# Mutating a minibinder against a streptococcal IrrE-like protein

A tyrosine stands out at this binding site, its aromatic ring lying on a strand beside a short helix. The target is an IrrE N-terminal-like domain-containing protein from Streptococcus, possibly just one domain of it, and the binder is a 64-residue, three-helix miniprotein. All structures and outcomes here come from computational prediction, with no experiment to confirm them.

Target sequence: MANLRTTIDKLINELGTRIIYRSIDSGGKAYIQLNLIVVNPNLSREKQEQIILHELEHIKRKHSKTSYSSPNYLIKLEAEAEHGRIKADITSYIEETPEEYWNIYNFSNHYDIKSEFETYINDHLKNPDKTKKGD

Starting binder: SEEEAEARRIANRLLVDIAAVSPTSEELERRLELLQEYVLAYGQGNPRYKELRRELERLMRESQ

Predicted starting complex, target first:
Amino acid sequence: MANLRTTIDKLINELGTRIIYRSIDSGGKAYIQLNLIVVNPNLSREKQEQIILHELEHIKRKHSKTSYSSPNYLIKLEAEAEHGRIKADITSYIEETPEEYWNIYNFSNHYDIKSEFETYINDHLKNPDKTKKGD
Amino acid sequence: SEEEAEARRIANRLLVDIAAVSPTSEELERRLELLQEYVLAYGQGNPRYKELRRELERLMRESQ
């Protein structure tokens, strides 16, 4: 989507991140210490954008994953990265969808968001002017 | 220095592992992980890191 690309370009410029399109097994991954994202060019443009938004949040937050990181900590880091992606998706959805048609389940299906984030979506869709940084 | 010699030995192993043959997806990801470990150990200012980064990016472009 056009405004998701604008958000991506802004983040790339702010962070100085390099994006390389190359097939990898996971579809896409941030190499945080290299300030580099590799994303599979064979995925749809929409899927690539969602992966890039997720990975950019890892870089923005400077997430550190070590052999000493607990599984619960790693789960929290992934949830934080998804929150960053979801915030961008909410902005795009609000701009494209009249308020009378807002639907959390249609939103989640469209952006391929797991049901565990429904409370987060509900909180941020109902109060879009209440921006929380670093959530 | 001993630290510089060790960094050079690791860098040379990475270059050999990159090899002339196009890497599989798994091999590419492993080499990117090794490069991350290298920069964590020896710093982004290390001139050998800059050389390795350029070579790996060139490989990724040429094998597309």

Each variant is made from the baseline, the best design so far, and compared with it.

## L32F

Binder L32, on helix 2, rests against that tyrosine, target Y31. What happens with phenylalanine in its place?

Result: Predicted binding is much weaker. F32 keeps Y31 and reaches target L34 and L36, but binder contacts with target I24 and D25 disappear. The ring may push the helix away from that loop.

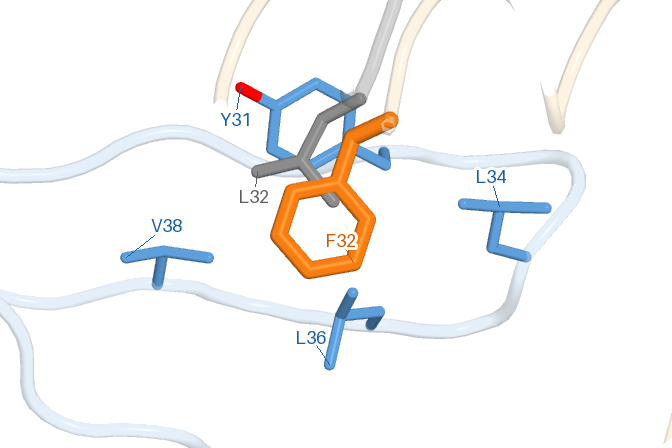
L32F beside target Y31, L34, L36 and V38, with the old side chain gray, the new one orange and target residues blue. These views use one predicted model apiece and draw its polar contacts as dashes; the text counts only contacts that most of the models share.

## G43R and E57L

Binder G43, on helix 2, has no steady partner, while E57, on helix 3, forms a salt bridge with target R18 and touches target I20. How do G43R and E57L fare together?

Result: The variant ranks better and becomes the baseline. R43 hydrogen-bonds to target Q33, and L57 makes no lasting contact. The pose shifts to engage helix 1: binder L15 meets target R18 and L36, and the backbone of binder A19 bonds to target R22. Binder Q44, Y49 and R53 lose contacts with the target's short helix. The new pose may explain the gain, but neither mutation can be credited alone.

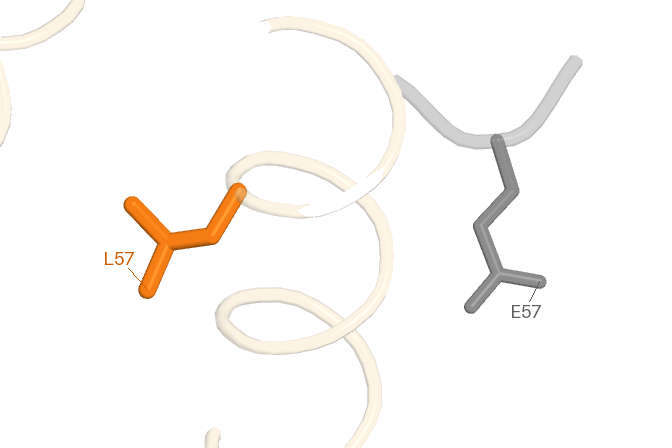
E57L, with the old binder laid onto the new pose and no target residue near enough to draw.

## E2P

Binder E2 sits at the start of helix 1, without a steady target contact. Does proline there matter?

Result: The ranking is about the same, and E2 stays. P2 finds no partner either, and a helix's first turn usually tolerates proline.

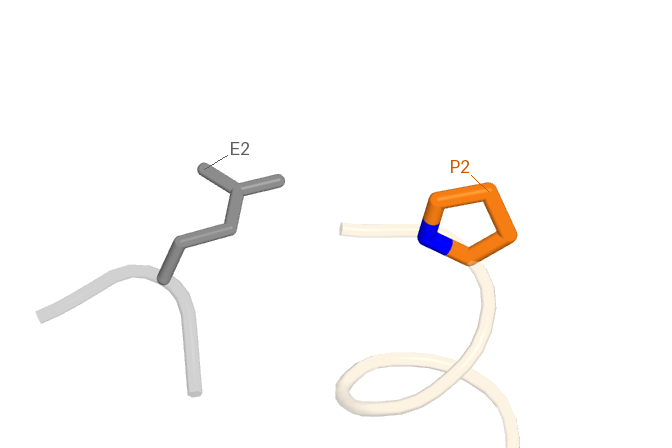
E2P, with the old binder superposed on the new pose and no target residue within drawing range.

## E33W and Q36W

On helix 2, binder E33 pairs with target K29 and touches Y31. Binder Q36 lies against target Y31, Q33 and L34 and hydrogen-bonds to the target backbone at I32 and Q33. What if both become tryptophan?

Result: This variant scores far below the baseline. No reliable pose emerges, so its contacts are unknown. Two bulky rings plausibly crowd the site while removing its polar pairings.

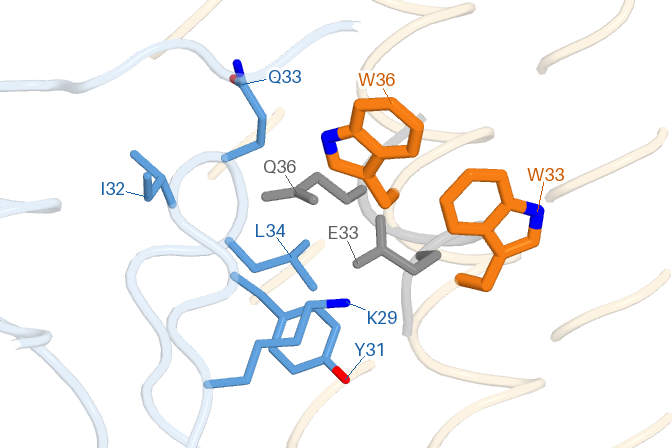
E33W and Q36W with target K29, Y31, I32, Q33 and L34.

## R43Q

Binder R43 hydrogen-bonds to target Q33. What does a shorter, neutral glutamine do here?

Result: Predicted binding is stronger, and Q43 joins L57 in the baseline. Q43 only grazes Q33, and binder L15 loses target L36, so the contacts do not explain the gain.

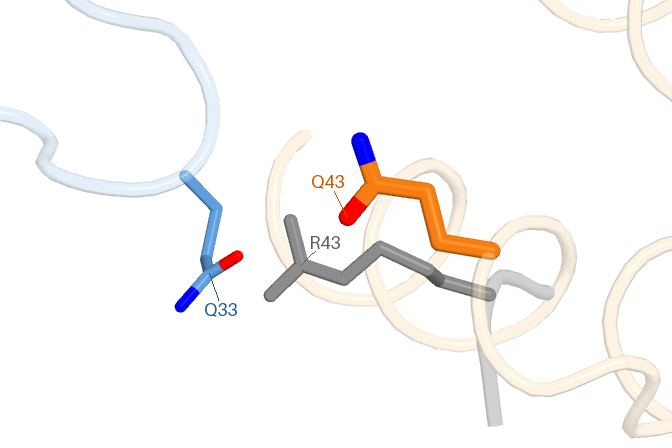
R43Q next to target Q33.

## Q36N

Binder Q36 reaches the target backbone at I32 and Q33 with its amide. How does asparagine, one carbon shorter, compare?

Result: It ranks worse. N36 keeps the same hydrogen bonds and packing partners, so the cause is not visible, though the shorter arm may make those bonds with poorer geometry.

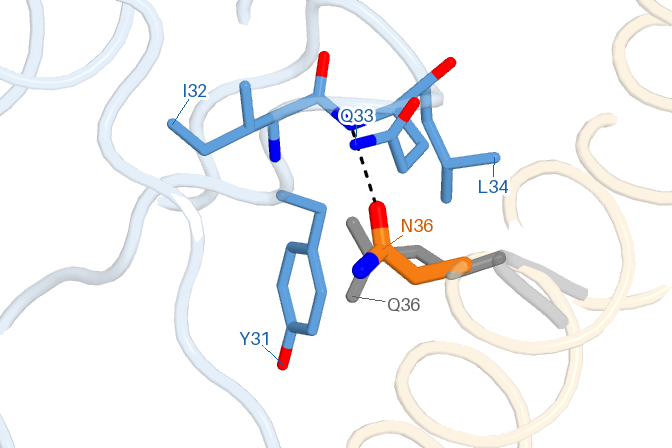
Q36N among target Y31, I32, Q33 and L34.

## N12E

Binder N12, on helix 1, has no consistent target contact. What comes of giving it a negative charge?

Result: The variant scores about level with the baseline and is not kept. E12 forms a salt bridge with target R18, whose benefit may be offset by the cost of shedding water.

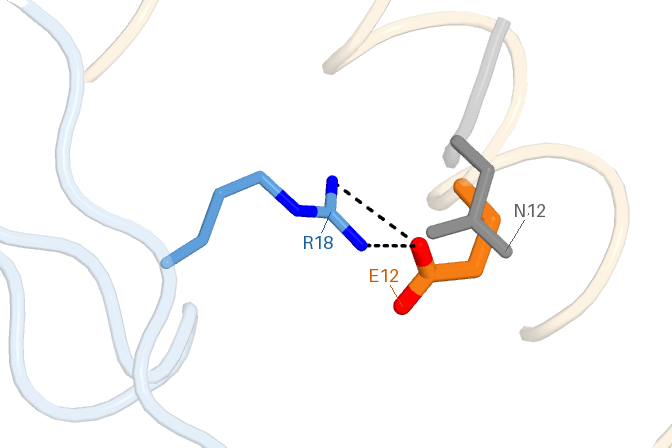
N12E alongside target R18.

## L15R and L35V

Binder L15 leans on target R18, and binder L35, on helix 2, on target L34. How does the design respond to L15R with L35V?

Result: It ranks far worse. R15 brings a positive charge close to R18. V35 still touches L34, but binder Q36 and V39 no longer do. Repulsion, looser packing or both could be responsible.

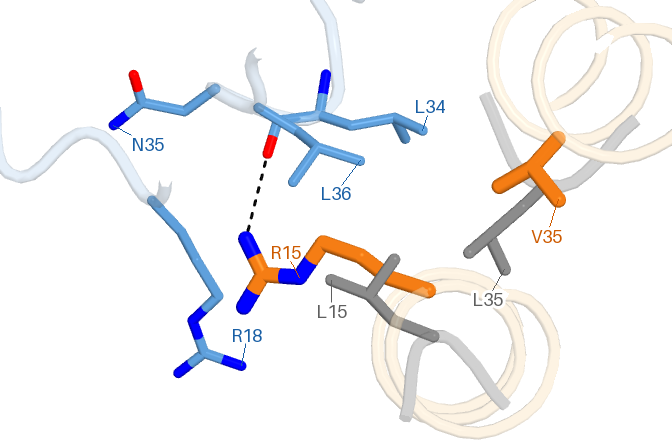
L15R and L35V with target R18, L34, N35 and L36.

## N12E and A19L

Binder N12 lacks a partner, and A19 bonds to target R22 through its backbone. What happens when N12E is combined with A19L?

Result: Predicted binding is essentially unchanged, and the baseline stands. E12 again pairs with target R18. L19 keeps the backbone bond and adds target I20, while binder L15 lets go of R18. The gains and the loss may cancel.

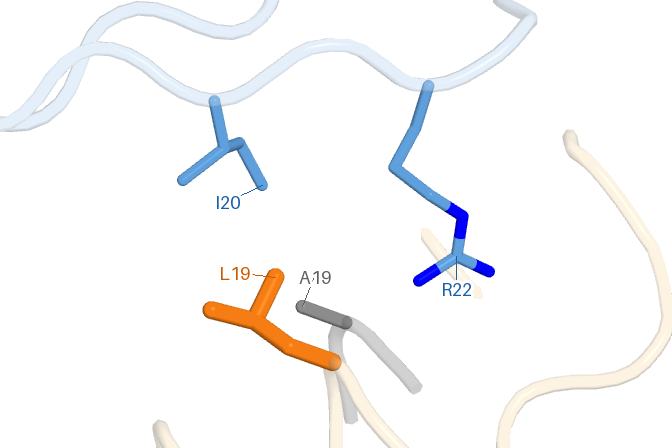
A19L near target I20 and R22.

## L35V

Binder L35 sits against target L34. What does valine do there on its own?

Result: The variant scores far below the baseline. V35 still contacts L34, but binder V39 again loses it. Valine is shorter and less suited to helices, so it probably loosens this hydrophobic patch. A large loss therefore does not require L15R.

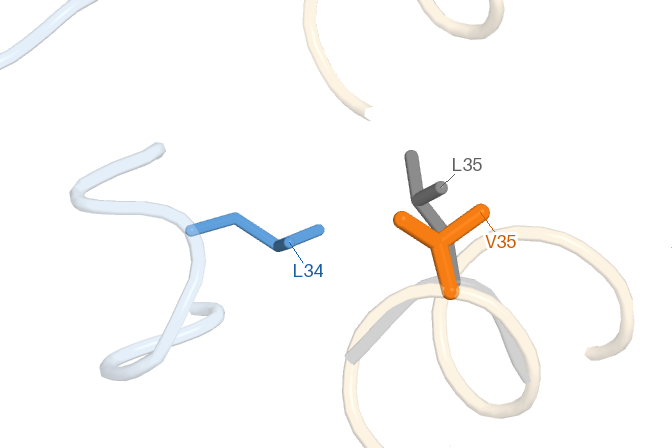
L35V beside target L34.

## L28A and L40H

Toward opposite ends of helix 2, binder L28 lies along target R22 and binder L40 against target Q33. What follows from L28A with L40H?

Result: Predicted binding is far weaker. Both new side chains only brush their partners. The backbone bonds from binder A19 and S22 to R22 vanish, as does a contact between binder L32 and target L36. Binder I18 picks up R22 and binder L15 meets target I20, apparently without making up for the lost packing. Each mutation's share is unknown.

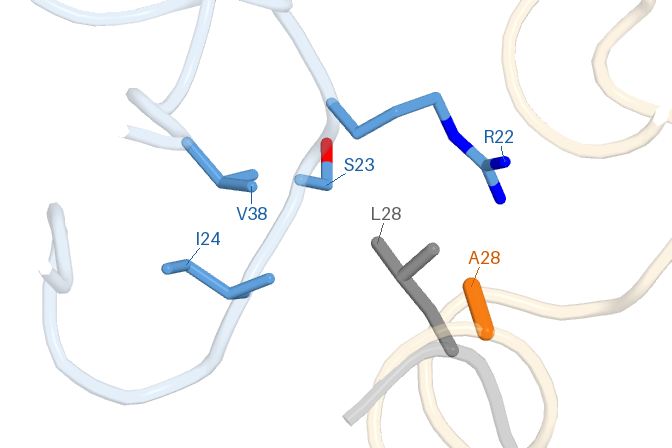
L28A with target R22, S23, I24 and V38.

## N12W and Q36F

Binder N12 has no steady contact, whereas Q36 bonds to the backbone of the target's short helix. How do tryptophan at 12 and phenylalanine at 36 fare?

Result: The pair ranks far worse, and the binder cannot be placed with confidence. Phenylalanine cannot make glutamine's hydrogen bonds, a plausible cause, although W12 may contribute.

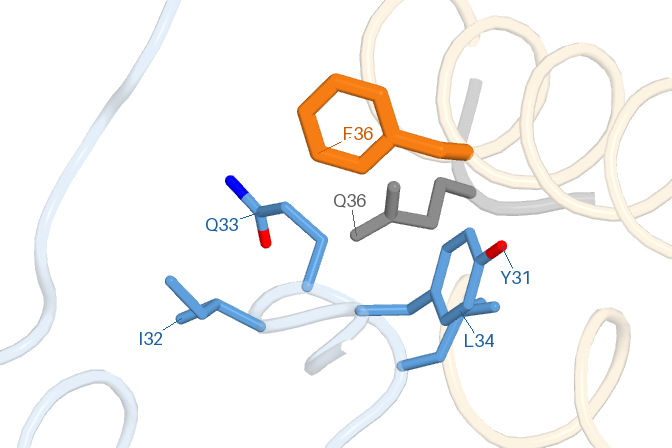
Q36F with target Y31, I32, Q33 and L34.

## L28V and Q36M

Binder L28 contacts target R22, and binder Q36 nestles among target Y31, Q33 and L34. What is the effect of L28V with Q36M?

Result: The design falls far below the baseline. V28 leaves R22 and just grazes target I24. M36 keeps Y31 and Q33 but loses L34 and both backbone bonds. Elsewhere, binder S22 releases R22, binder I18 meets it, and binder E29 bonds to the backbone of target D25. Either mutation could account for the drop.

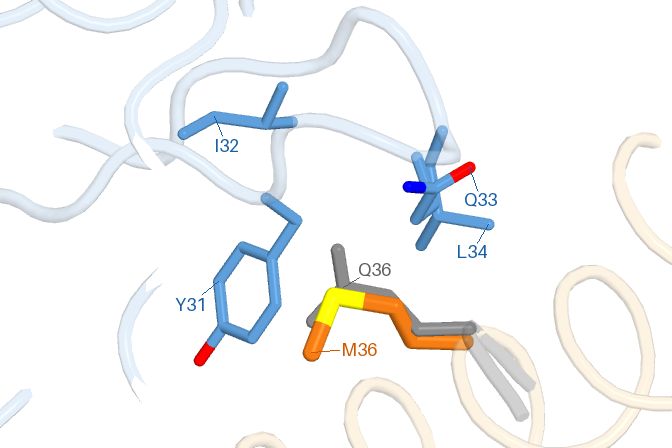
Q36M among target Y31, I32, Q33 and L34.

## L15D and L35S

Binder L15 and L35 touch target R18 and L34, respectively. What if they turn polar, as aspartate and serine?

Result: Predicted binding is much weaker. D15 forms a salt bridge with R18 and S35 still touches L34, yet binder V39 loses L34. That echoes L35V and suggests a smaller residue at 35 is the trouble, though L15D is not tested alone.

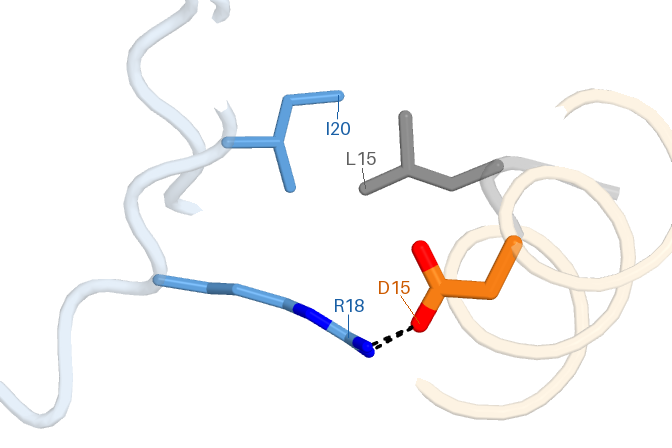
L15D near target R18 and I20, with the old binder laid onto the new pose.

## S25D

Binder S25, at the start of helix 2, skims the target loop of S23, I24 and D25. How does aspartate do here?

Result: It ranks far worse. The new side chain forms a salt bridge with target R22 and both touches and hydrogen-bonds to target S23. The backbone of binder T24 also bonds to R22, but binder V39 loses target L34. Pulling on this end of the helix may unseat the other.

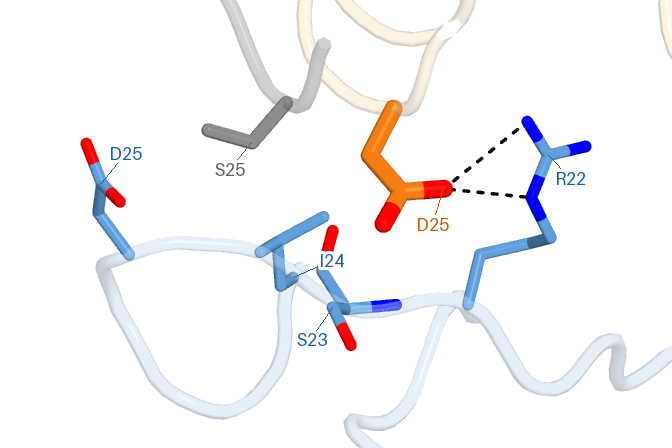
S25D with target R22, S23, I24 and D25.

## S25H and L32W

Binder S25 lightly touches that same loop, and binder L32 now rests on target Y31, L34 and L36. What do S25H and L32W do together?

Result: The variant scores far below the baseline and yields no trustworthy pose. Crowding at 32 would fit the L32F outcome, but histidine at 25 may also hurt.

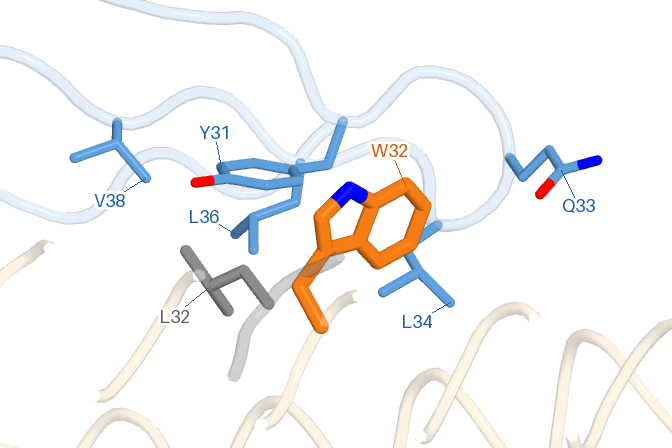
L32W with target Y31, Q33, L34, L36 and V38.

## The final design: G43Q and E57L

The best design is the R43Q variant, which differs from the start by G43Q and E57L. It ranks far better than the starting binder, and its interface is predicted with confidence.

Final binder: SEEEAEARRIANRLLVDIAAVSPTSEELERRLELLQEYVLAYQQGNPRYKELRRELLRLMRESQ

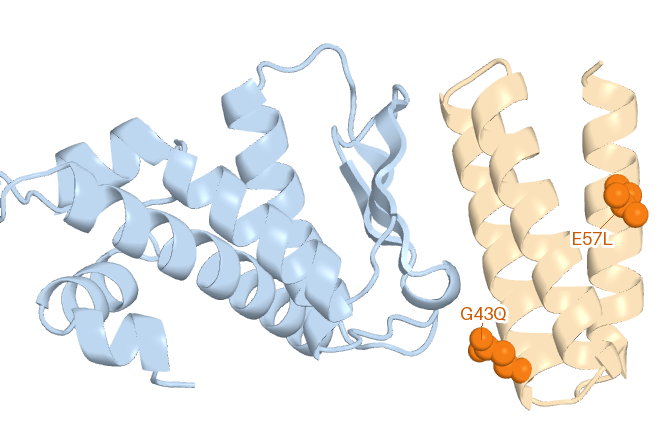
The final complex, with the target pale blue, the binder pale orange and the side chains changed by G43Q and E57L as orange spheres.

## What this target wants

The predictions favor an interface carried by binder helix 2. At its center is Q36, whose amide reaches the target backbone at I32 and Q33. Leucines at binder positions 32 and 35, together with V39, cover the hydrophobic patch of target Y31, L34 and L36. On the flanks, binder L28 meets target R22, L40 meets target Q33, and E33 pairs with target K29, though these positions are only mutated alongside others. Binder L15 lies against target R18, and the backbones of binder A19 and S22 hold target R22.

The predicted gains come from the periphery: glutamine ranks above arginine at 43, and the favored pose does without the original salt bridge from 57.

The predictions disfavor aromatic bulk at 32, smaller residues at 35, aspartate at 25 and every tested variant that replaces Q36. Added salt bridges bring no predicted benefit in these variants, so preserving the fit of helix 2 looks more valuable than collecting new contacts.